Designing a minibinder for a calcium-binding protein from Nostocales

The binder covers a surface of strands and adjoining loops on a Nostocales calcium-binding protein, where aromatic and aliphatic side chains lie among polar and charged ones. The target sequence may represent just one domain of the protein. All structures and binding outcomes here come from computer models of the complex, and none is measured.

Target sequence: MLSGGDGNDSLDISGDYSYYASYDYSDSRPSGNNTLEGGAGDDRLSFGNSTGDNLLSGDDGNDSFNLITNSIDTDLSDLVTQTVDGGNGNDSLFTIYNYAAGGITSTFNATTNTGSITVGLYRVNYNNMEQLHISGTSYDDNIVGSNGNDILFGADGNDSLIGGDGTDTFGFYNYNGGVDTIYDFNATNELIQVYATSFGGGLSKGSLQTSQFTIGTSATTTNQRFIYDFDTGALFFDQDGSASGFTQVKFTQLSAGLSLTEKNFVLV

The starting binder has 70 residues and no reliably predicted placement on the target: MFFLDKAEEEVIKEEKEMLKDFFKTAKDDKKKLKKLKEIKKLIKEAEESDDKTEIRTLLPAIFFMLKELQ

Modelled complex:
Amino acid sequence: MLSGGDGNDSLDISGDYSYYASYDYSDSRPSGNNTLEGGAGDDRLSFGNSTGDNLLSGDDGNDSFNLITNSIDTDLSDLVTQTVDGGNGNDSLFTIYNYAAGGITSTFNATTNTGSITVGLYRVNYNNMEQLHISGTSYDDNIVGSNGNDILFGADGNDSLIGGDGTDTFGFYNYNGGVDTIYDFNATNELIQVYATSFGGGLSKGSLQTSQFTIGTSATTTNQRFIYDFDTGALFFDQDGSASGFTQVKFTQLSAGLSLTEKNFVLV
Amino acid sequence: MFFLDKAEEEVIKEEKEMLKDFFKTAKDDKKKLKKLKEIKKLIKEAEESDDKTEIRTLLPAIFFMLKELQ
């Protein structure tokens, strides 16, 4: 019932303690159909890149499921489906697609608490998840969150993001990789997370300062970095604000008319 | 303590190989060399972190920072 089938497998199985499966992921890719069950307790199940169909069940407990794709494996000849069931408890799914060779298509049904994430011939069908963390591709992605507090990165490309219910965080690895549209951003309690190192402009890890944010069509001081256009919903980054060295860049589209403030930003 | 799973170790290995290749080609580009040194520090932070959320957010961030330099 634990790991089975062909190829190299790994599994974290325990409430609060260790696991026993170990394999060298760099030496071979999983090729068989595997079934992994966490059982009782808070478990960690990883399924990596695979050319086979895997079944993962968390069962009871607060379980974590981890997928990191390697773009070299996106050349599949047949549909490969990973089926992931969180089970009871507060379960999370981490899917990192930055190496994929195509864009994400995803769906979520709030009534059934079921969803699907597909890139080319690689599919993840999931149910009973309370939090998603999705890191997208270099292509135009369609990413739909769950009912939980999701963390969604469109990455490069012009992406379409829907957070769904819950308090979601929308992340940006850079500002010049395209324009992401966030259809349901809620300025009351949701966050825009940016990487200070990649954005530059003198940003520092932590909170965005009031002087670094403005509502308008462009920066009016040399300290402003993020500009939200209330009438259009456009959000811009400007490396030097009102100085003439840089032109502001639109990096996301929000709804018009939001009460967006510097408190909606997290700098990491 | 051992916090990296095998998939995370593989991603780190690939990112280190990309970084090594970029250093070979960046010889006289001071701006690129500065960015590569910052990325090297982030890879080390991911390797040494005991926080799964930090690891999982740093690895894709490092990938896109390296991709920007291509």
């Amino acid at each position: 019932m634990l790991s089975g089938g062909d190829g190299n497998d790994s599994l974290d199985i325990s409430g609060d303690y260790s696991y026993y499966a170990s394999y060298d992921y760099s030496d071979s890719r999983p090729s068989g159909n595997n079934t992994l069950e966490g059982g009782a307790g808070d478990d960690r199940l990883s399924f990596g890149n695979s050319t086979g169909d895997n079944l993962l069940s968390g069962d009871d407990g607060n379980d974590s499921f981890n997928l990191i794709t390697n773009s070299i494996d996106t050349d599949l000849s047949d549909l490969v489906t990973q089926t992931v069931d969180g089970g009871n408890g507060n379960d999370s799914l981490f899917t990192i697609y930055n190496y994929a060779a195509g864009g994400i298509t995803s769906t979520f049904n709030a009534t059934t608490n079921t969803g699907s994430i597909t890139v080319g011939l690689y599919r993840v069908n999931y149910n009973n998840m309370e939090q998603l963390h999705i890191s997208g591709t270099s292509y135009d992605d369609n990413i739909v969150g769950s009912n939980g507090n999701d963390i969604l990165f469109g990455a490069d490309g012009n992406d379409s993001l829907i957070g769904g219910d819950g308090t979601d965080t929308f992340g940006f690895y850079n500002y010049n990789g395209g324009v992401d549209t966030i259809y349901d951003f809620n300025a009351t309690n949701e966050l825009i997370q940016v990487y200070a190192t990649s954005f530059g402009g003198g940003l520092s890890k932590g909170s965005l300062q009031t002087s670094q944010f403005t509502i308008g069509t462009s920066a009016t001081t040399t300290n402003q970095r993020f500009i939200y256009d209330f009438d259009t919903g456009a959000l811009f980054f400007d490396q030097d604000g009102s100085a003439s060295g840089f032109t502001q860049v639109k990096f996301t589209q929000l709804s018009a008319g939001l009460s967006l403030t510097e408190k909606n930003f997290v700098l990491v | 303590m051992f916090f990296l799973d095998k998939a995370e170790e593989e991603v780190i290995k690939e990112e280190k190989e990309m970084l090594k290749d970029f250093f070979k080609t960046a010889k006289d580009d001071k701006k690129k060399l500065k960015k590569l040194k910052e990325i090297k520090k982030l890879i080390k932070e991911a390797e040494e972190s005991d926080d799964k959320t930090e690891i999982r957010t740093l690895l894709p961030a490092i990938f896109f920072m390296l991709k920007e330099l291509q």

Every mutation is in the binder, and each variant is built from and compared with the best design so far.

1. Problem: What does E14R/F63Y do to the starting design? Solution: Predicted affinity is higher, and the binder now has a defined position. Arg14, in helix 1, hydrogen-bonds to the backbone of target Asn70 and lies against Asn70 and Tyr99. Tyr63, in helix 3, meets target Asn98 and Tyr99. Arginine's reach and tyrosine's hydroxyl plausibly suit these polar loops, though neither mutation can be credited alone. Both are carried forward.

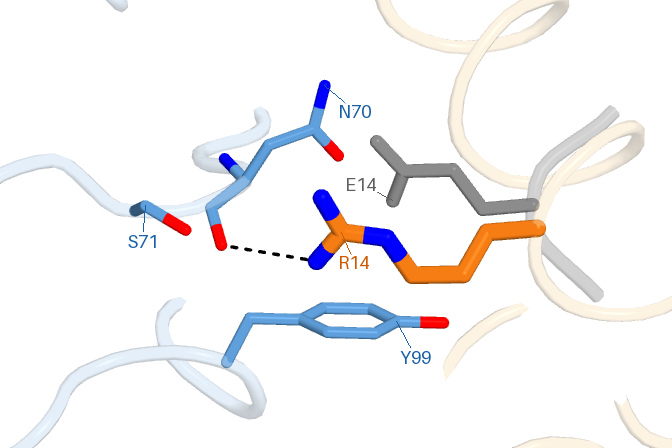
E14R beside target Asn70, Ser71 and Tyr99, with the old side chain gray, the new one orange and target residues blue. In every panel, a dashed line is a polar contact in that particular model; the text follows the consensus of the predictions, so the two can differ.

2. Problem: How does R14L/M65Y fare? Solution: It underperforms in silico, with no dependable placement. Leucine cannot make Arg14's hydrogen bond to the target backbone, while tyrosine puts a rigid ring where helix 3's Met65 rests on target Tyr195, Thr197 and Ser198. Either could be responsible.

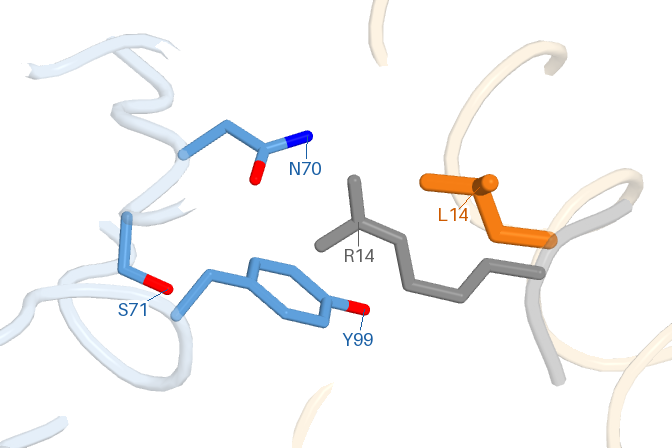
R14L near target Asn70, Ser71 and Tyr99.

3. Problem: What happens with F64L in helix 3? Solution: Predicted affinity is lower, and the binder's position becomes uncertain. Phe64 sits against target Asn98, Ala155, Asp156 and Tyr173. Leucine is also hydrophobic, so the loss suggests that the ring's size or flat shape matters.

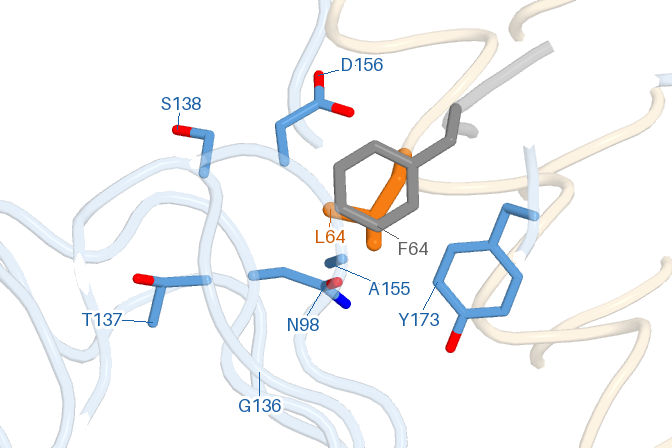
F64L among target residues including Asn98, Ala155, Asp156 and Tyr173.

4. Problem: What is the effect of R56L/P60T, both in helix 3? Solution: The variant underperforms in silico and has no clear docking position. Arg56 hydrogen-bonds to target Asn66 and lies over Ile68, Phe94 and Ile96, while Pro60 fits against Ile96, Ser135 and Tyr173. Branched replacements may fit this surface less well, but their effects cannot be separated.

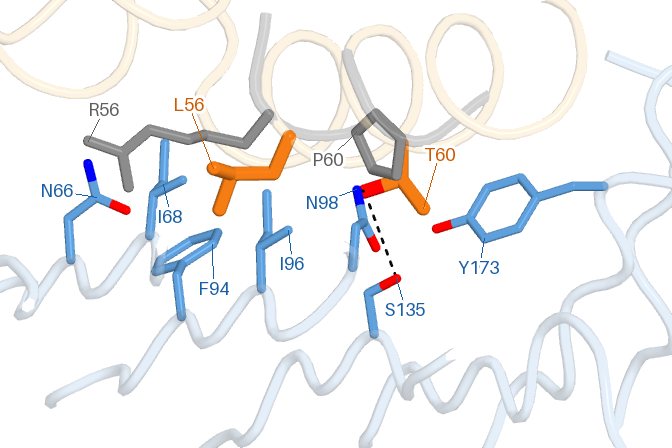
R56L/P60T with target Asn66, Ile68, Phe94, Ile96, Asn98, Ser135 and Tyr173.

5. Problem: How does E15I in helix 1 compare? Solution: Predicted affinity falls, and the modelled complex is no longer reliable. Glu15 hydrogen-bonds to target Tyr99, which isoleucine's side chain cannot do. That bond need not be the cause, since a branched, oily residue may simply suit this polar spot poorly.

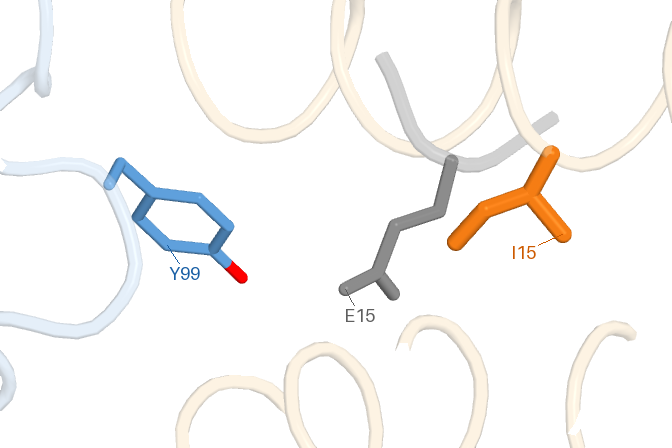
E15I next to target Tyr99.

6. Problem: What comes of E8Q in helix 1? Solution: This variant underperforms in silico, leaving the placement in doubt. Glu8 rests against target Ile68, and glutamine has almost the same shape, so that contact does not explain the result. The negative charge may matter.

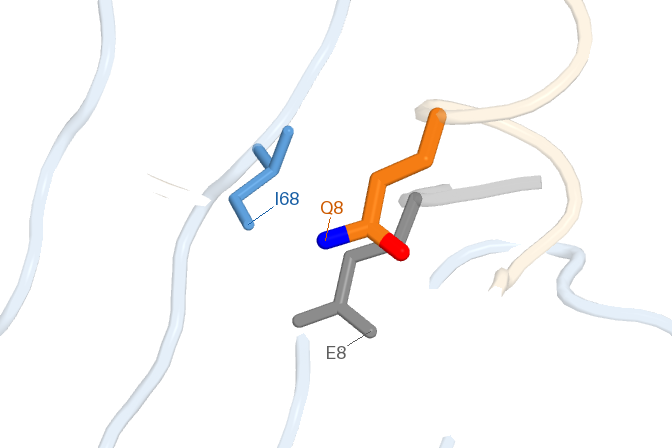
E8Q next to target Ile68.

7. Problem: Does K6R/K35S change the prediction? Solution: Predicted affinity is about the same. In helix 1, Lys6 makes a backbone hydrogen bond with target Asp12, and in helix 2, Lys35 only grazes target Thr197 and Ser198. Neither replacement keeps a consistent contact, suggesting that these interactions contribute little at this stage. The mutations are not retained.

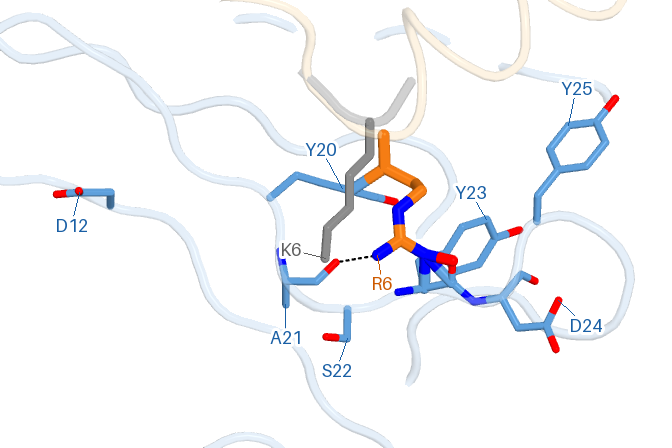
K6R with target Asp12 and the stretch from Tyr20 to Tyr25.

8. Problem: What does M65Y do by itself? Solution: Predicted affinity is lower, with no settled placement. Flexible Met65 probably adapts to target Tyr195, Thr197 and Ser198 better than a bulky ring can. This mutation could account for the result of variant 2, so the effect of R14L remains unknown.

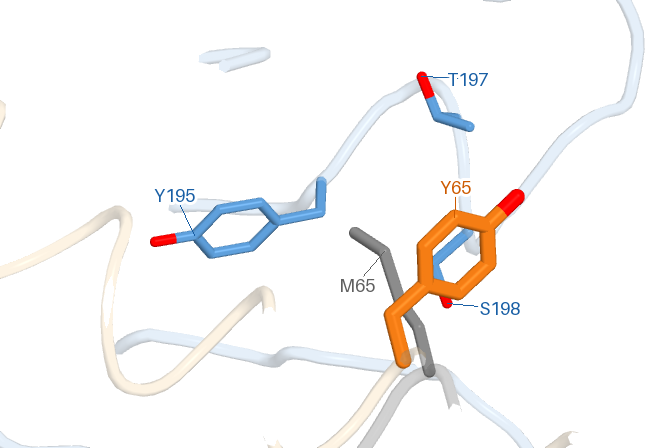
M65Y beside target Tyr195, Thr197 and Ser198.

9. Problem: Where does E15N/F64Y leave the design? Solution: It performs about equally in silico. Tyr64 keeps the contacts of Phe64 and adds a hydrogen bond to the backbone of target Gly136. Asn15 only brushes target Tyr99, so the Glu15 bond appears dispensable here. Elsewhere, Arg14 stops packing against target Asn70, and Met65 leaves target Tyr195. Gains and losses may cancel, and neither mutation is kept.

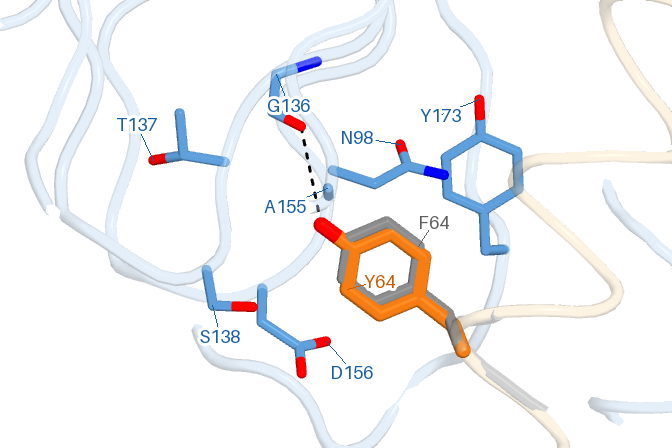
F64Y among target residues including Asn98, Gly136, Ala155, Asp156 and Tyr173.

10. Problem: What follows from F3L/A7N/F64Q? Solution: Predicted affinity drops, and the binder lacks a convincing position. Phe3, in a loop, only skims target Arg44, while Ala7, in helix 1, lies against target Ile68. Asparagine makes position 7 larger and polar, and glutamine removes the ring at 64. Losing that ring is a plausible cause given F64L, but it is not isolated here.

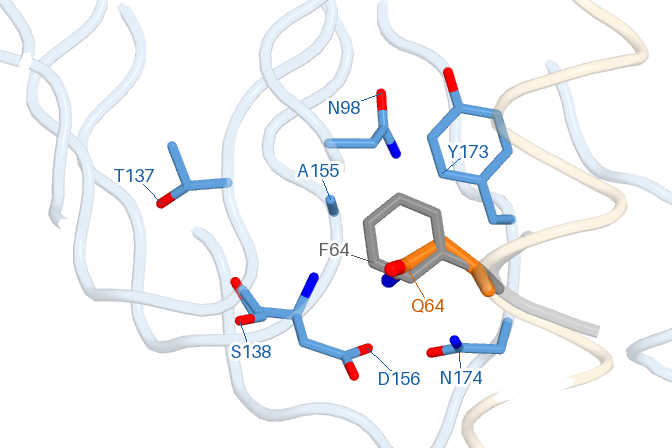
F64Q with target residues including Asn98, Ala155, Asp156 and Tyr173.

11. Problem: How does the design respond to E38Q/A61K? Solution: It underperforms in silico, and its placement is unresolved. Glu38, in helix 2, touches target Thr197, and Ala61, in helix 3, nestles against target Tyr173 and Tyr195. A long, charged lysine may crowd those rings, although the charge lost at 38 could also contribute.

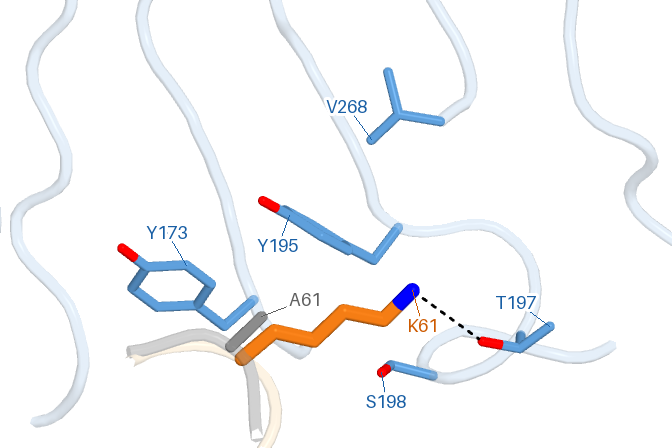
A61K near target Tyr173, Tyr195, Thr197, Ser198 and Val268.

12. Problem: What is the result of F64N? Solution: Lower affinity is predicted, with no trustworthy docking position. Small, polar asparagine probably cannot cover the surface that Phe64 spans across target Asn98, Ala155, Asp156 and Tyr173, despite the hydrogen-bonding partners nearby.

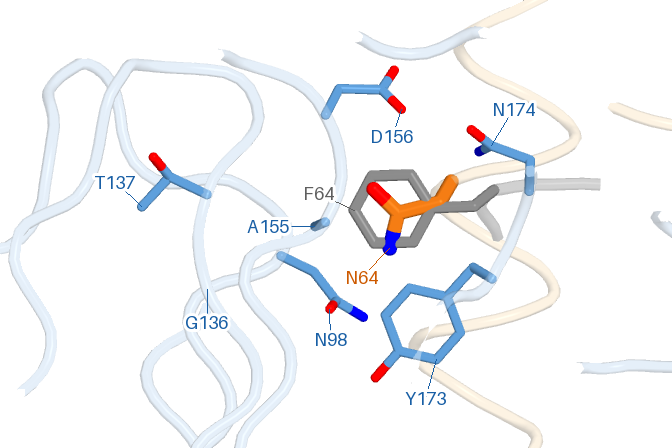
F64N amid target residues including Asn98, Ala155, Asp156 and Tyr173.

13. Problem: What does K52Q in helix 3 do? Solution: It outperforms the best design so far in silico. Lys52 holds a positive charge close to the likewise positive target Arg44. Neutral Gln52 stays against Arg44 and adds hydrogen bonds to target Ser64 and Asn66. Relief of repulsion and the new bonds probably explain the gain, even though binder Arg14 no longer packs against target Asn70. The mutation is carried forward.

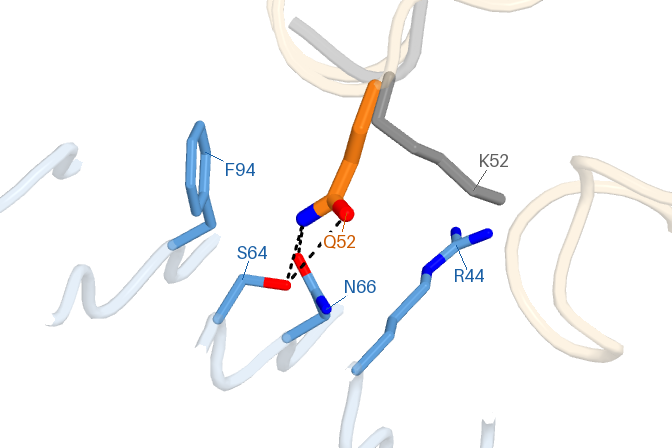
K52Q with target Arg44, Ser64, Asn66 and Phe94.

14. Problem: How does A7S/F64R turn out? Solution: Predicted affinity is far lower, and the placement becomes unreliable. Ala7 touches target Ile68 and makes a backbone hydrogen bond with target Ser14, which serine could in principle preserve. Arg64 might pair with target Asp156, but it replaces the aromatic ring with a flexible, charged chain. That loss fits the earlier variants, though A7S may share responsibility.

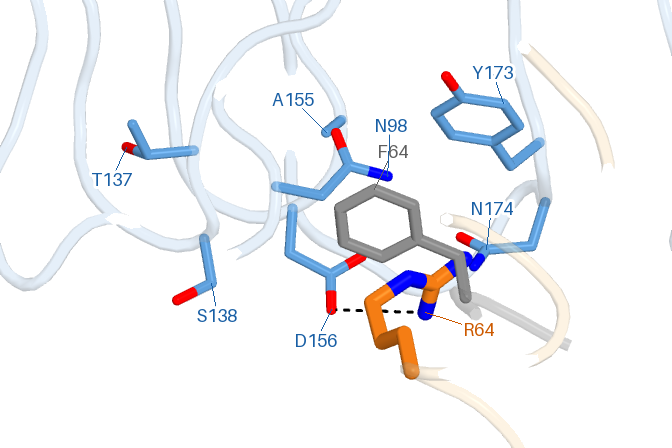
F64R near target residues including Asn98, Ala155, Asp156 and Tyr173.

15. Problem: What happens with E10K/V11S/R56S? Solution: Predicted affinity is far higher. In helix 1, Glu10 sits near the like-charged target Asp16, whereas Lys10 removes that pairing and rests on target Asn70. Ser11 trades valine's packing against target Ile68 and Tyr99 for a hydrogen bond to Tyr99. Ser56 gives up arginine's contact with target Asn66 and its bond to the Leu67 backbone, but keeps Phe94 and Ile96 and gains His133. Binder Gln52 now hydrogen-bonds to target Arg44 and packs against Asn66 and Phe94, while Ala7 leaves target Ile68. Less repulsion and a closer fit are plausible reasons, but no single mutation can take the credit. All three are kept.

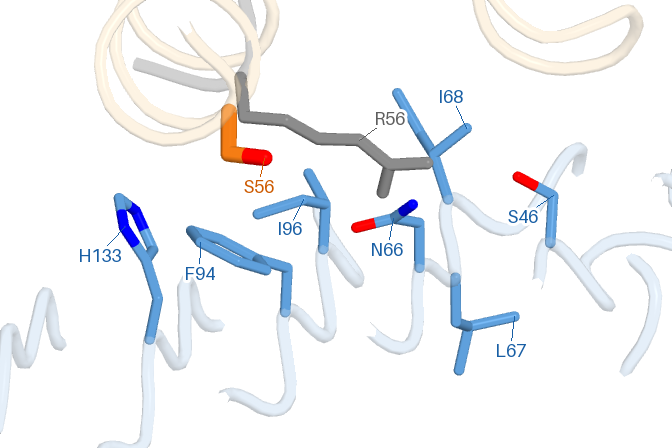
R56S with target Ser46, Asn66, Leu67, Ile68, Phe94, Ile96 and His133.

The best design overall combines E10K/V11S/E14R/K52Q/R56S/F63Y. It far outperforms the start in silico, and its interface is predicted with confidence.

Final sequence: MFFLDKAEEKSIKREKEMLKDFFKTAKDDKKKLKKLKEIKKLIKEAEESDDQTEISTLLPAIYFMLKELQ

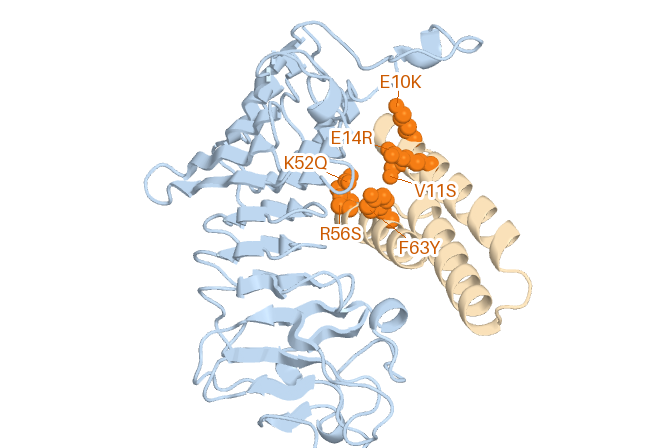
The whole final complex, with the target pale blue, the binder pale orange and side chains that differ from the start as orange spheres.

The predictions favor a binder whose helix 3 carries most of the interface. The clearest preferences are an aromatic ring at binder position 64, against target Ala155 and Tyr173, a flexible methionine at 65 beside target Tyr195, and neutral glutamine at 52 near target Arg44. Compact Ser56, Pro60 and Ala61 lie along the target's hydrophobic patch, and Tyr63 meets target Tyr99, though these are tested only in combinations.

Around that core, the models favor complementary polar groups. Binder Glu8 forms a salt bridge with target Arg44 in the final complex, which may explain the E8Q result, and binder Lys67 pairs with target Asp156. Binder Lys10, Ser11 and Arg14 engage target Asn70 or Tyr99. The predictions argue against non-aromatic residues at 64, tyrosine at 65, isoleucine at 15, glutamine at 8 and a positive charge beside target Arg44. Less certainly, they also disfavor bulk at 61 and a negative charge near target Asp16.